# A minibinder along the strand edge of an acylphosphatase

The surface this binder covers is the exposed edge of a β-sheet, together with a neighbouring helix and loop, on an acylphosphatase from the Patescibacteria group. It offers backbone groups for strand pairing and a few valines among polar, often acidic, side chains. All structures and binding effects described here are computed predictions, not measurements.

Target sequence: MLKHINIKIYGNVQGVGFRQAIKAKADSLNITGYTRNIPNGSVYVESEGEEGNLNKLVEWCNDGPETAEVDSVKVEDGQIKEFDDFKAL

Starting minibinder, 70 residues: DDEEEDRLRRALVRRLRERYPGEFDRLRREKRVHFTWRVRGDVARLIVRIEGPDGVRTFSFAPEEVLALD

Backbone model:
């Protein structure tokens, strides 16, 4: 069943390769969507895929790439937008 | 809102550090403590996942439960 979640990642998370790592992880999990930096210093993700794989992505985002320092992750359900691929913006 | 959620998370961190002196900070440095806000509509829960020597422990708090700690 296709699901959509929005993810916000807080901490020292910009300038550490997070978006590229999210794309790699999302592609490996057959997740579509996008990620971008937010002016407040957080990283934002919209992601669509199988619920179990979305949960794996959320769990991974709590760790992030080695140089990231993740304070917290926020997850909200969202409406299906039917993305075709995953883009790091 | 994001600032209130961050304030609540920081309050919980303070409580956990006091409850598990030394161990909490070590586990956090090792990325074995995770904080996740799960939001559905206007209902939010703060989920804390701790990977300790005896396995994974998971705690779930409503915002009012976190305020009651602080």
């Amino acid at each position: 069943m296709l699901k959509h979640i929005n993810i916000k990642i807080y901490g020292n998370v910009q300038g550490v390769g997070f978006r590229q790592a999210i794309k790699a992880k999302a592609d490996s999990l057959n997740i579509t969507g996008y990620t971008r930096n937010i002016p407040n210093g957080s990283v934002y993700v919209e992601s669509e895929g199988e619920e179990g794989n979305l949960n794996k992505l959320v769990e991974w985002c709590n760790d992030g790439p080695e140089t990231a320092e993740v304070d917290s992750v926020k997850v909200e359900d969202g409406q299906i937008k039917e993305f075709d691929d995953f883009k790091a913006l | 809102d994001d600032e209130e959620e961050d304030r609540l998370r920081r309050a919980l961190v303070r409580r956990l550090r006091e409850r598990y002196p030394g161990e909490f900070d070590r586990l956090r440095r090792e990325k074995r403590v995770h904080f996740t806000w799960r939001v559905r509509g206007d209902v939010a829960r703060l989920i804390v996942r701790i990977e300790g020597p005896d396995g994974v422990r998971t705690f779930s708090f409503a915002p009012e439960e976190v305020l009651a700690l602080d």

In the starting design, binder residues 35, 37 and 39 in the first strand form backbone hydrogen bonds with target Val73 and Val75. The binder's first helix lies over target Asp71 and Lys74, and binder Lys31 reaches into the adjoining target loop. Each variant is made from, and compared with, the running best, initially this design.

## 1. p.Arg9Phe and p.Arg38Asn

Combining p.Arg9Phe in the first helix with p.Arg38Asn in the first strand has a negative predicted effect. Phe9 keeps the contact with target Asp71 and adds Ser72, but the shorter Asn38 only grazes target Val75. Binder Arg40 gains contacts, while binder Asp2 loses its hydrogen bond to target Tyr10. Poorer coverage of Val75 may contribute, although the two mutations cannot be separated here.

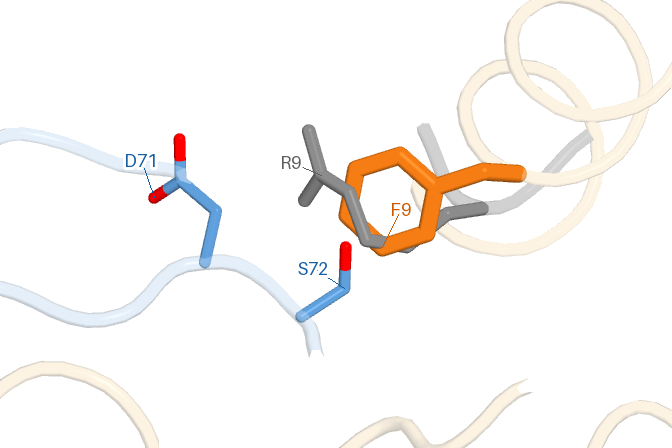
The p.Arg9Phe mutation, with the old side chain gray, the new one orange, and target Asp71 and Ser72 blue. Here and below, any dashes link polar atoms that lie close in one sampled model; the discussion ignores those that don't recur across predictions.

## 2. p.Val39Ala and p.Arg49Lys

With p.Val39Ala in the first strand and p.Arg49Lys in the second, the variant is far inferior by the score. Lys49 preserves the salt bridge to target Glu59. Ala39 keeps its backbone bond to target Val75 but no longer rests against Lys74 and Glu76, and binder Arg9 leaves target Asp71. Lost packing is a plausible cause, since alanine lacks valine's two branches.

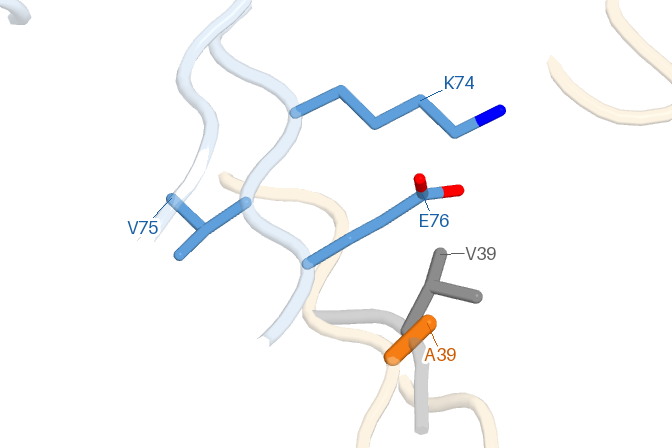
The p.Val39Ala site beside target Lys74, Val75 and Glu76.

## 3. p.Phe35Leu

The first-strand mutation p.Phe35Leu underperforms in silico. Like phenylalanine, leucine touches target Ser72 and pairs with the Val73 backbone. However, binder Asp2, Arg9 and Val39 lose contacts with target Tyr10, Asp71 and Lys74, respectively. The aromatic ring may therefore help position the wider interface.

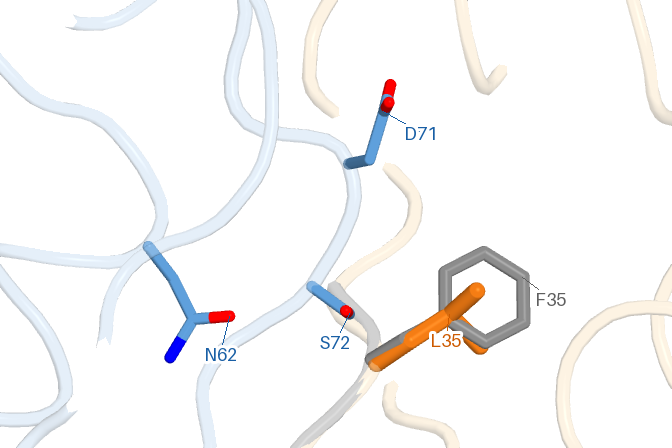
The p.Phe35Leu site with target Asn62, Asp71 and Ser72.

## 4. p.Arg40Glu

Reversing a first-strand charge with p.Arg40Glu is predicted to be harmful. Arginine forms a salt bridge with target Asp77, whereas glutamate places a second carboxylate beside it. Repulsion between the like charges is the likely explanation.

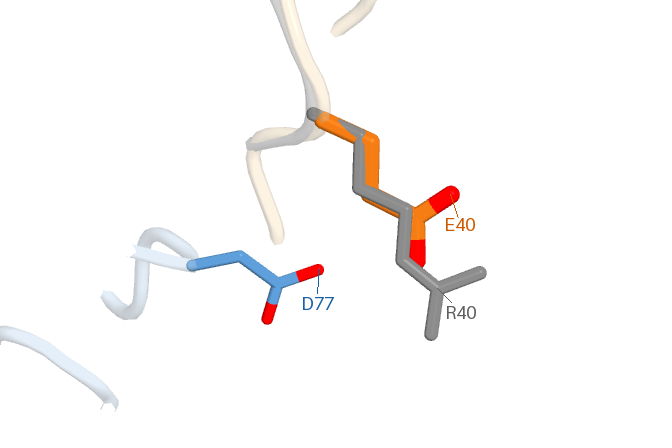
The p.Arg40Glu site opposite target Asp77.

## 5. p.Phe35Trp and p.Thr36Ser

The adjacent strand mutations p.Phe35Trp and p.Thr36Ser have a strongly negative predicted effect. In the running best, Phe35 lies against target Ser72 and Thr36 hydrogen-bonds to target Asn62. The variant cannot be placed reliably on the target, so its contacts are unknown. The larger ring, the loss of threonine's strand-favoring branch, or both could be responsible.

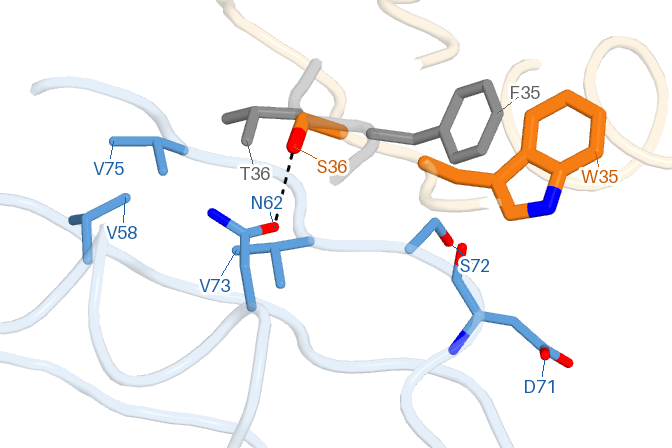
The p.Phe35Trp and p.Thr36Ser sites near target Asn62, Ser72 and Val73.

## 6. p.Asp2Glu and p.Arg9Phe

Together, p.Asp2Glu and p.Arg9Phe in the first helix are predicted to be harmless but bring no gain, so neither is kept. Glu2 retains the hydrogen bond to target Tyr10 and switches its salt bridge from Lys74 to Lys8. Phe9 again covers target Asp71 and Ser72, while binder Val39 loses contact with target Lys74. Because Phe9 is tolerated here, suspicion in variant 1 shifts toward Asn38, though Glu2 could be masking a cost.

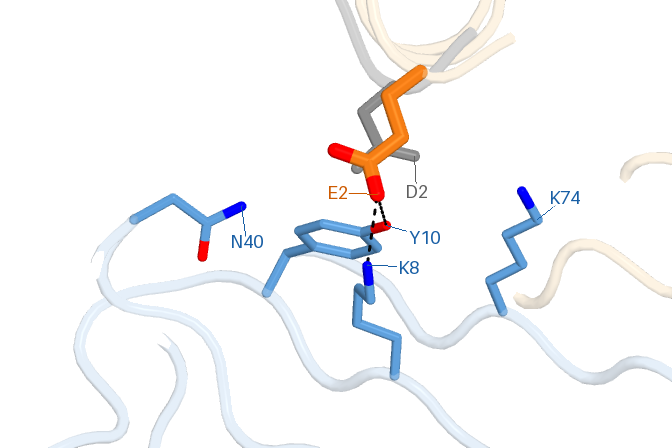
The p.Asp2Glu site among target Lys8, Tyr10, Asn40 and Lys74.

## 7. p.His34Gln and p.Thr36Val

The first-strand pair p.His34Gln and p.Thr36Val underperforms by a wide margin in silico. Gln34 reproduces histidine's contact with target Asn62 and its hydrogen bond to Asp63. Val36 touches target Val73 but, lacking a hydroxyl, gives up the hydrogen bond to Asn62. That loss may matter, but glutamine may also be a poorer substitute than its contacts suggest.

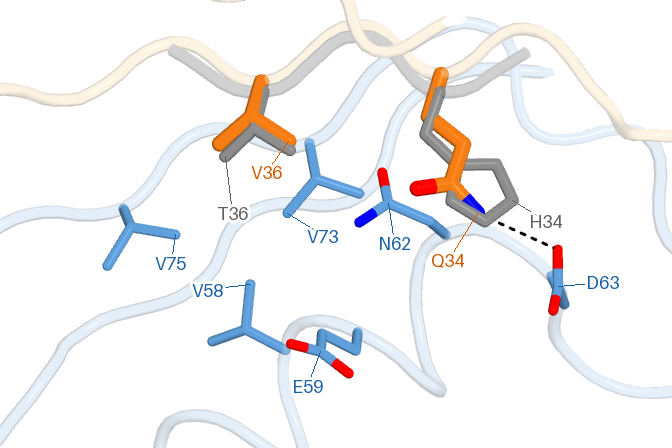
The p.His34Gln and p.Thr36Val sites facing target Asn62, Asp63 and Val73.

## 8. p.Phe35Lys

On its own, p.Phe35Lys is predicted to be very harmful. Phenylalanine sits against target Ser72 within the paired strand, whereas the lysine variant yields no trustworthy arrangement of the complex. A flexible, charged chain probably cannot supply the packing of a flat, nonpolar ring.

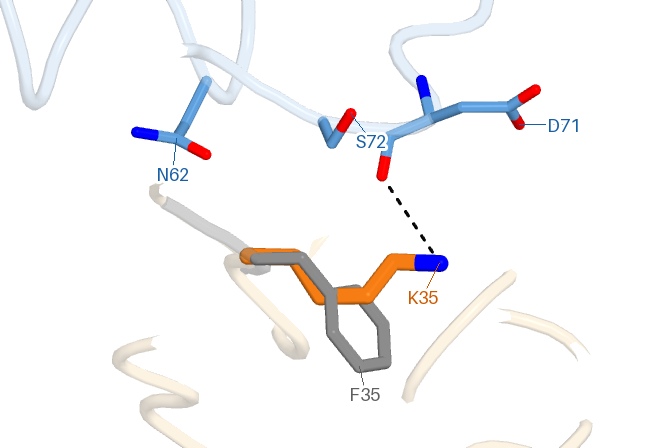
The p.Phe35Lys site with target Asn62, Asp71 and Ser72.

## 9. p.Lys31Glu and p.Trp37Phe

The loop mutation p.Lys31Glu with the strand mutation p.Trp37Phe is far inferior by the score. Lys31 donates hydrogen bonds to the backbone of target Asp63, Pro65, Glu66 and Ala68, while Trp37 pairs with the target strand and leans on Lys74. The variant's placement is uncertain. A carboxylate cannot donate those bonds and should suit this acidic loop poorly, but the smaller ring at position 37 may also contribute.

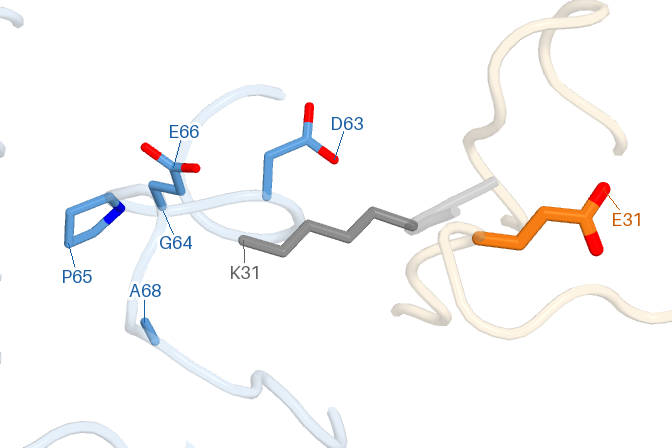
The p.Lys31Glu variant laid onto the earlier design's pose, beside target Asp63, Gly64, Pro65, Glu66 and Ala68.

## 10. p.His34Phe

The predicted effect of p.His34Phe in the first strand is strongly negative. Phenylalanine touches target Asn62 and Asp63 but cannot make histidine's hydrogen bond to Asp63. Binder Lys31 also loses its bond to target Pro65. This isolated change suggests that the site needs a polar partner, and that a ring alone is insufficient.

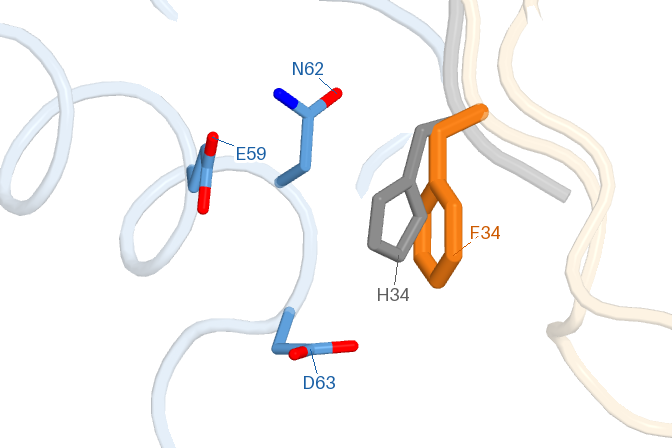
The p.His34Phe site against target Glu59, Asn62 and Asp63.

## 11. p.Arg9Trp and p.Ala44Val

With p.Arg9Trp in the first helix and p.Ala44Val in the second strand, the variant outperforms the starting design in silico and becomes the running best. Trp9 rests on target Asp71 as arginine does, and neither residue at position 44 makes a lasting target contact. Binder Asp2 loses its bond to target Tyr10, and binder Val39 its contact with target Lys74. The contacts do not explain the gain; broader packing by tryptophan and valine's preference for strands are both possibilities.

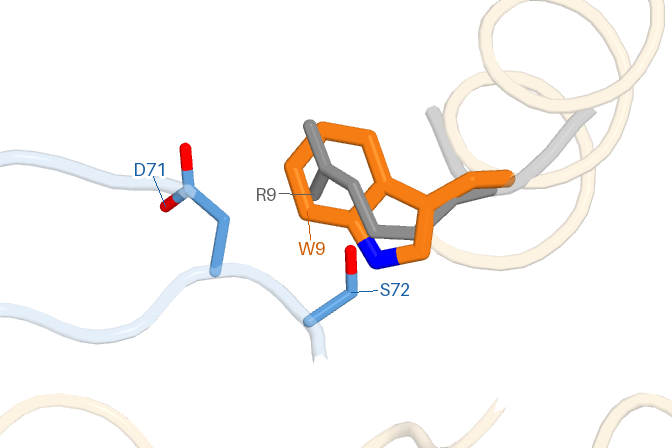
The p.Arg9Trp site over target Asp71 and Ser72.

## 12. p.Asp2Ile, p.Trp9Asn and p.Phe35Tyr

Introducing p.Asp2Ile, p.Trp9Asn and p.Phe35Tyr is predicted to be very harmful, and no dependable model of the complex emerges. The first helix loses both the charge that pairs with target Lys74 and the ring over target Asp71, while the strand gains a hydroxyl on the ring that meets target Ser72. Any of these could disturb the fit.

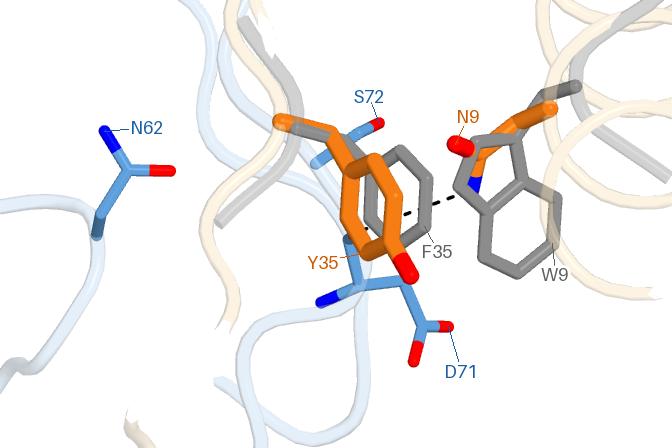
The p.Phe35Tyr and p.Trp9Asn sites near target Asn62, Asp71 and Ser72.

## 13. p.Lys31Arg, p.Val39Tyr and p.Arg49Lys

The variant carrying p.Lys31Arg, p.Val39Tyr and p.Arg49Lys severely underperforms in silico, and its position on the target is unresolved. Arginine's broad tip may not fit the target loop that holds Lys31, and tyrosine may be too bulky where Val39 meets target Glu76. Binder Arg49 only brushes target Glu59 in the running best, but its share cannot be excluded.

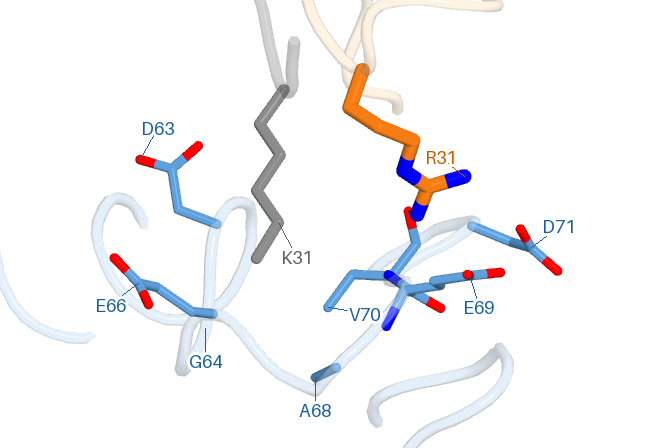
The p.Lys31Arg site with nearby target residues, including Asp63, Glu66 and Ala68.

## 14. p.Arg40Ser

The predicted effect of p.Arg40Ser is neutral, and Arg40 stays. In this running best, the arginine only skims target Glu51 and Asp77. Serine hydrogen-bonds to Asp77, binder Val39 adds a backbone bond to the same residue, and binder Arg38 gains a hydrogen bond to target Asn55. Taken with variant 4, this suggests that avoiding a negative charge here matters more than keeping a positive one, although the backgrounds differ.

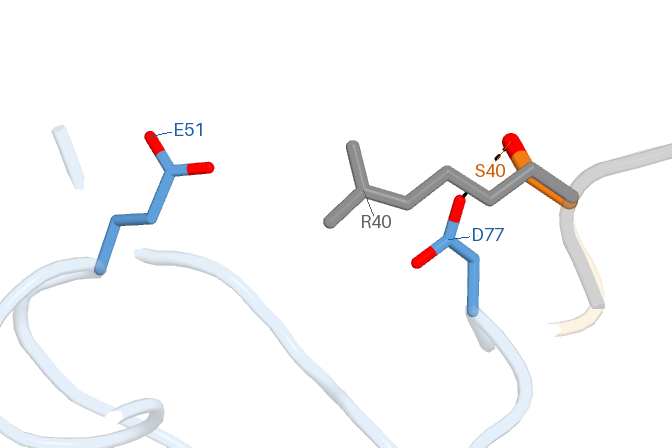
The p.Arg40Ser site with target Glu51 and Asp77.

## 15. p.Glu5Leu, p.Arg38Tyr and p.Pro53Asp

The combination of p.Glu5Leu, p.Arg38Tyr and p.Pro53Asp is superior by the score, and all three are carried forward. In the first helix, Leu5 gives up a salt bridge with target Lys74 but still lies against it. Tyr38 takes over the strand's contact with target Val75, while loop position 53 remains without a stable target contact. Binder Asp2 and Val39 regain target Tyr10 and Lys74, respectively, and binder Thr36 now touches target Val73. An aromatic face plausibly suits the nonpolar Val75, but no single mutation can be credited.

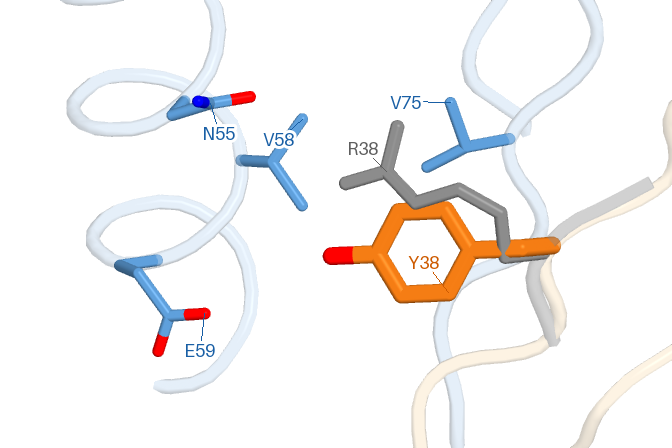
The p.Arg38Tyr site among target Asn55, Val58, Glu59 and Val75.

## 16. p.Val66Ile

In the binder's third helix, p.Val66Ile is predicted to be helpful and joins the running best. Neither side chain touches the target consistently, so the contacts offer no explanation. The extra carbon may improve packing within the binder.

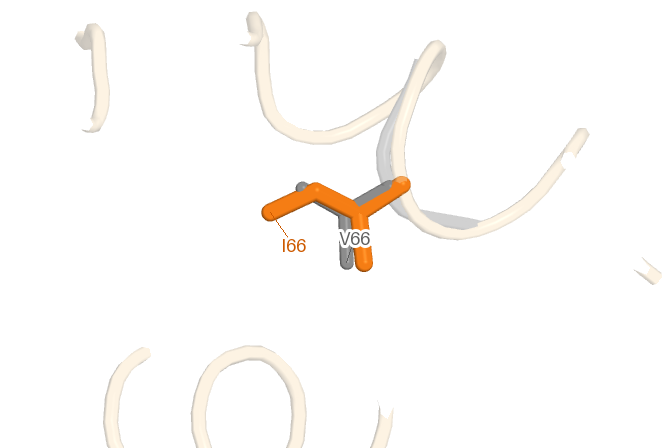
The p.Val66Ile site, with no target residue close enough to be drawn.

## 17. p.Lys31Thr, p.Val39Leu and p.Arg40Phe

Together, p.Lys31Thr, p.Val39Leu and p.Arg40Phe are inferior by the score and are not kept. Thr31 scarcely reaches target Asp63 and loses lysine's hydrogen bonds to the loop. Leu39 preserves valine's contacts, and Phe40 exchanges the salt bridge with target Asp77 for packing along Val75, Glu76 and Asp77. Binder Trp9 also gains target Ser72. The added packing may be too little to repay the lost polar interactions.

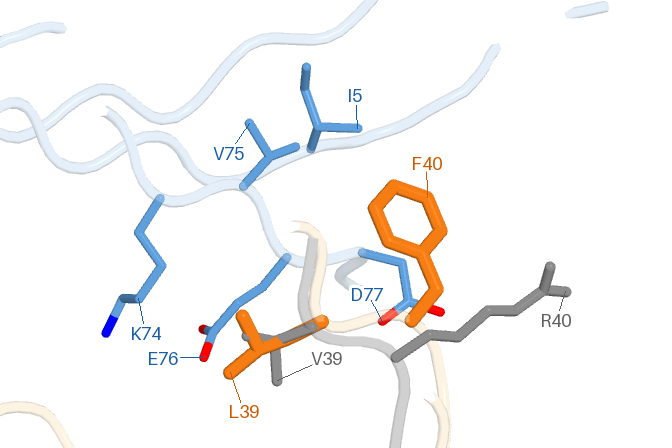
The p.Val39Leu and p.Arg40Phe sites along target Lys74, Val75, Glu76 and Asp77.

## 18. p.Arg28Glu, p.Lys31Phe and p.Phe35Ile

The predicted effect of p.Arg28Glu, p.Lys31Phe and p.Phe35Ile is strongly negative, leaving the running best unchanged. Arg28, in the second helix, forms a salt bridge with target Asp71, which glutamate would be expected to repel. Phe31 has no side-chain donor for the target loop, and Ile35 removes the ring beside target Ser72. These remain inferences, since the variant has no reliably modelled interface.

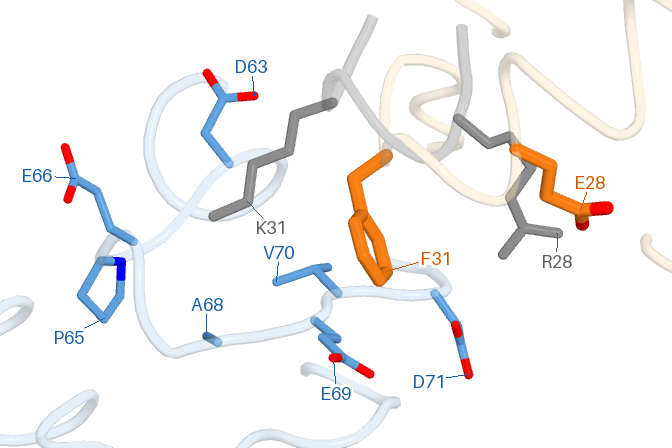
The p.Lys31Phe and p.Arg28Glu sites near target Asp63, Glu66, Ala68 and Asp71.

## The resulting design

The overall best is variant 16, which is far superior to the start by the score and has a confidently predicted interface. It carries p.Glu5Leu, p.Arg9Trp, p.Arg38Tyr, p.Ala44Val, p.Pro53Asp and p.Val66Ile.

Final sequence: DDEELDRLWRALVRRLRERYPGEFDRLRREKRVHFTWYVRGDVVRLIVRIEGDDGVRTFSFAPEEILALD

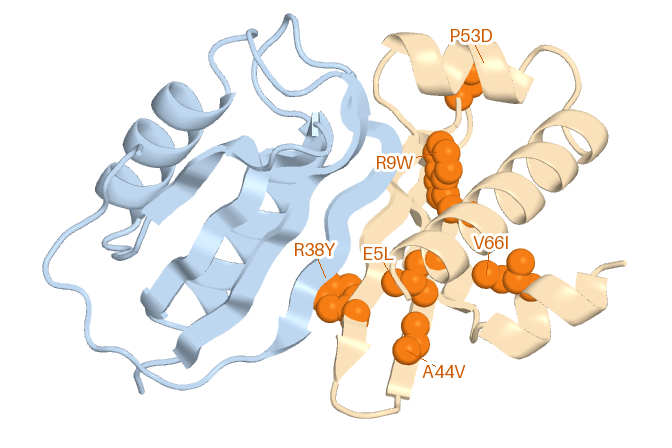
The whole final complex, with the target pale blue, the binder pale orange and side chains that differ from the start as orange spheres.

## What this target wants from a binder

The predictions favor a strand that pairs with target Val73 and Val75 through binder positions 35, 37 and 39. Single mutations give the clearest support to phenylalanine at 35, beside target Ser72, and hydrogen-bonding histidine at 34, facing target Asp63. They also favor isoleucine at 66, away from the interface, and allow arginine or serine at 40.

Evidence from combined mutations is less direct. It favors lysine at 31 for the target loop's backbone, threonine at 36 for target Asn62, and tryptophan at 37 with valine at 39 for packing around target Lys74. The best design also sets aromatic rings at 9 and 38 against target Asp71 and Val75, and matches charges through binder Asp2 (target Lys8 and Lys74) and binder Arg28 (target Asp71).

The predictions argue against an acidic residue at 40, a nonpolar ring at 34, and replacing Phe35. Every variant that changes Lys31, Thr36 or Val39 also fares worse, though always alongside other mutations, so the predictions favor keeping those residues.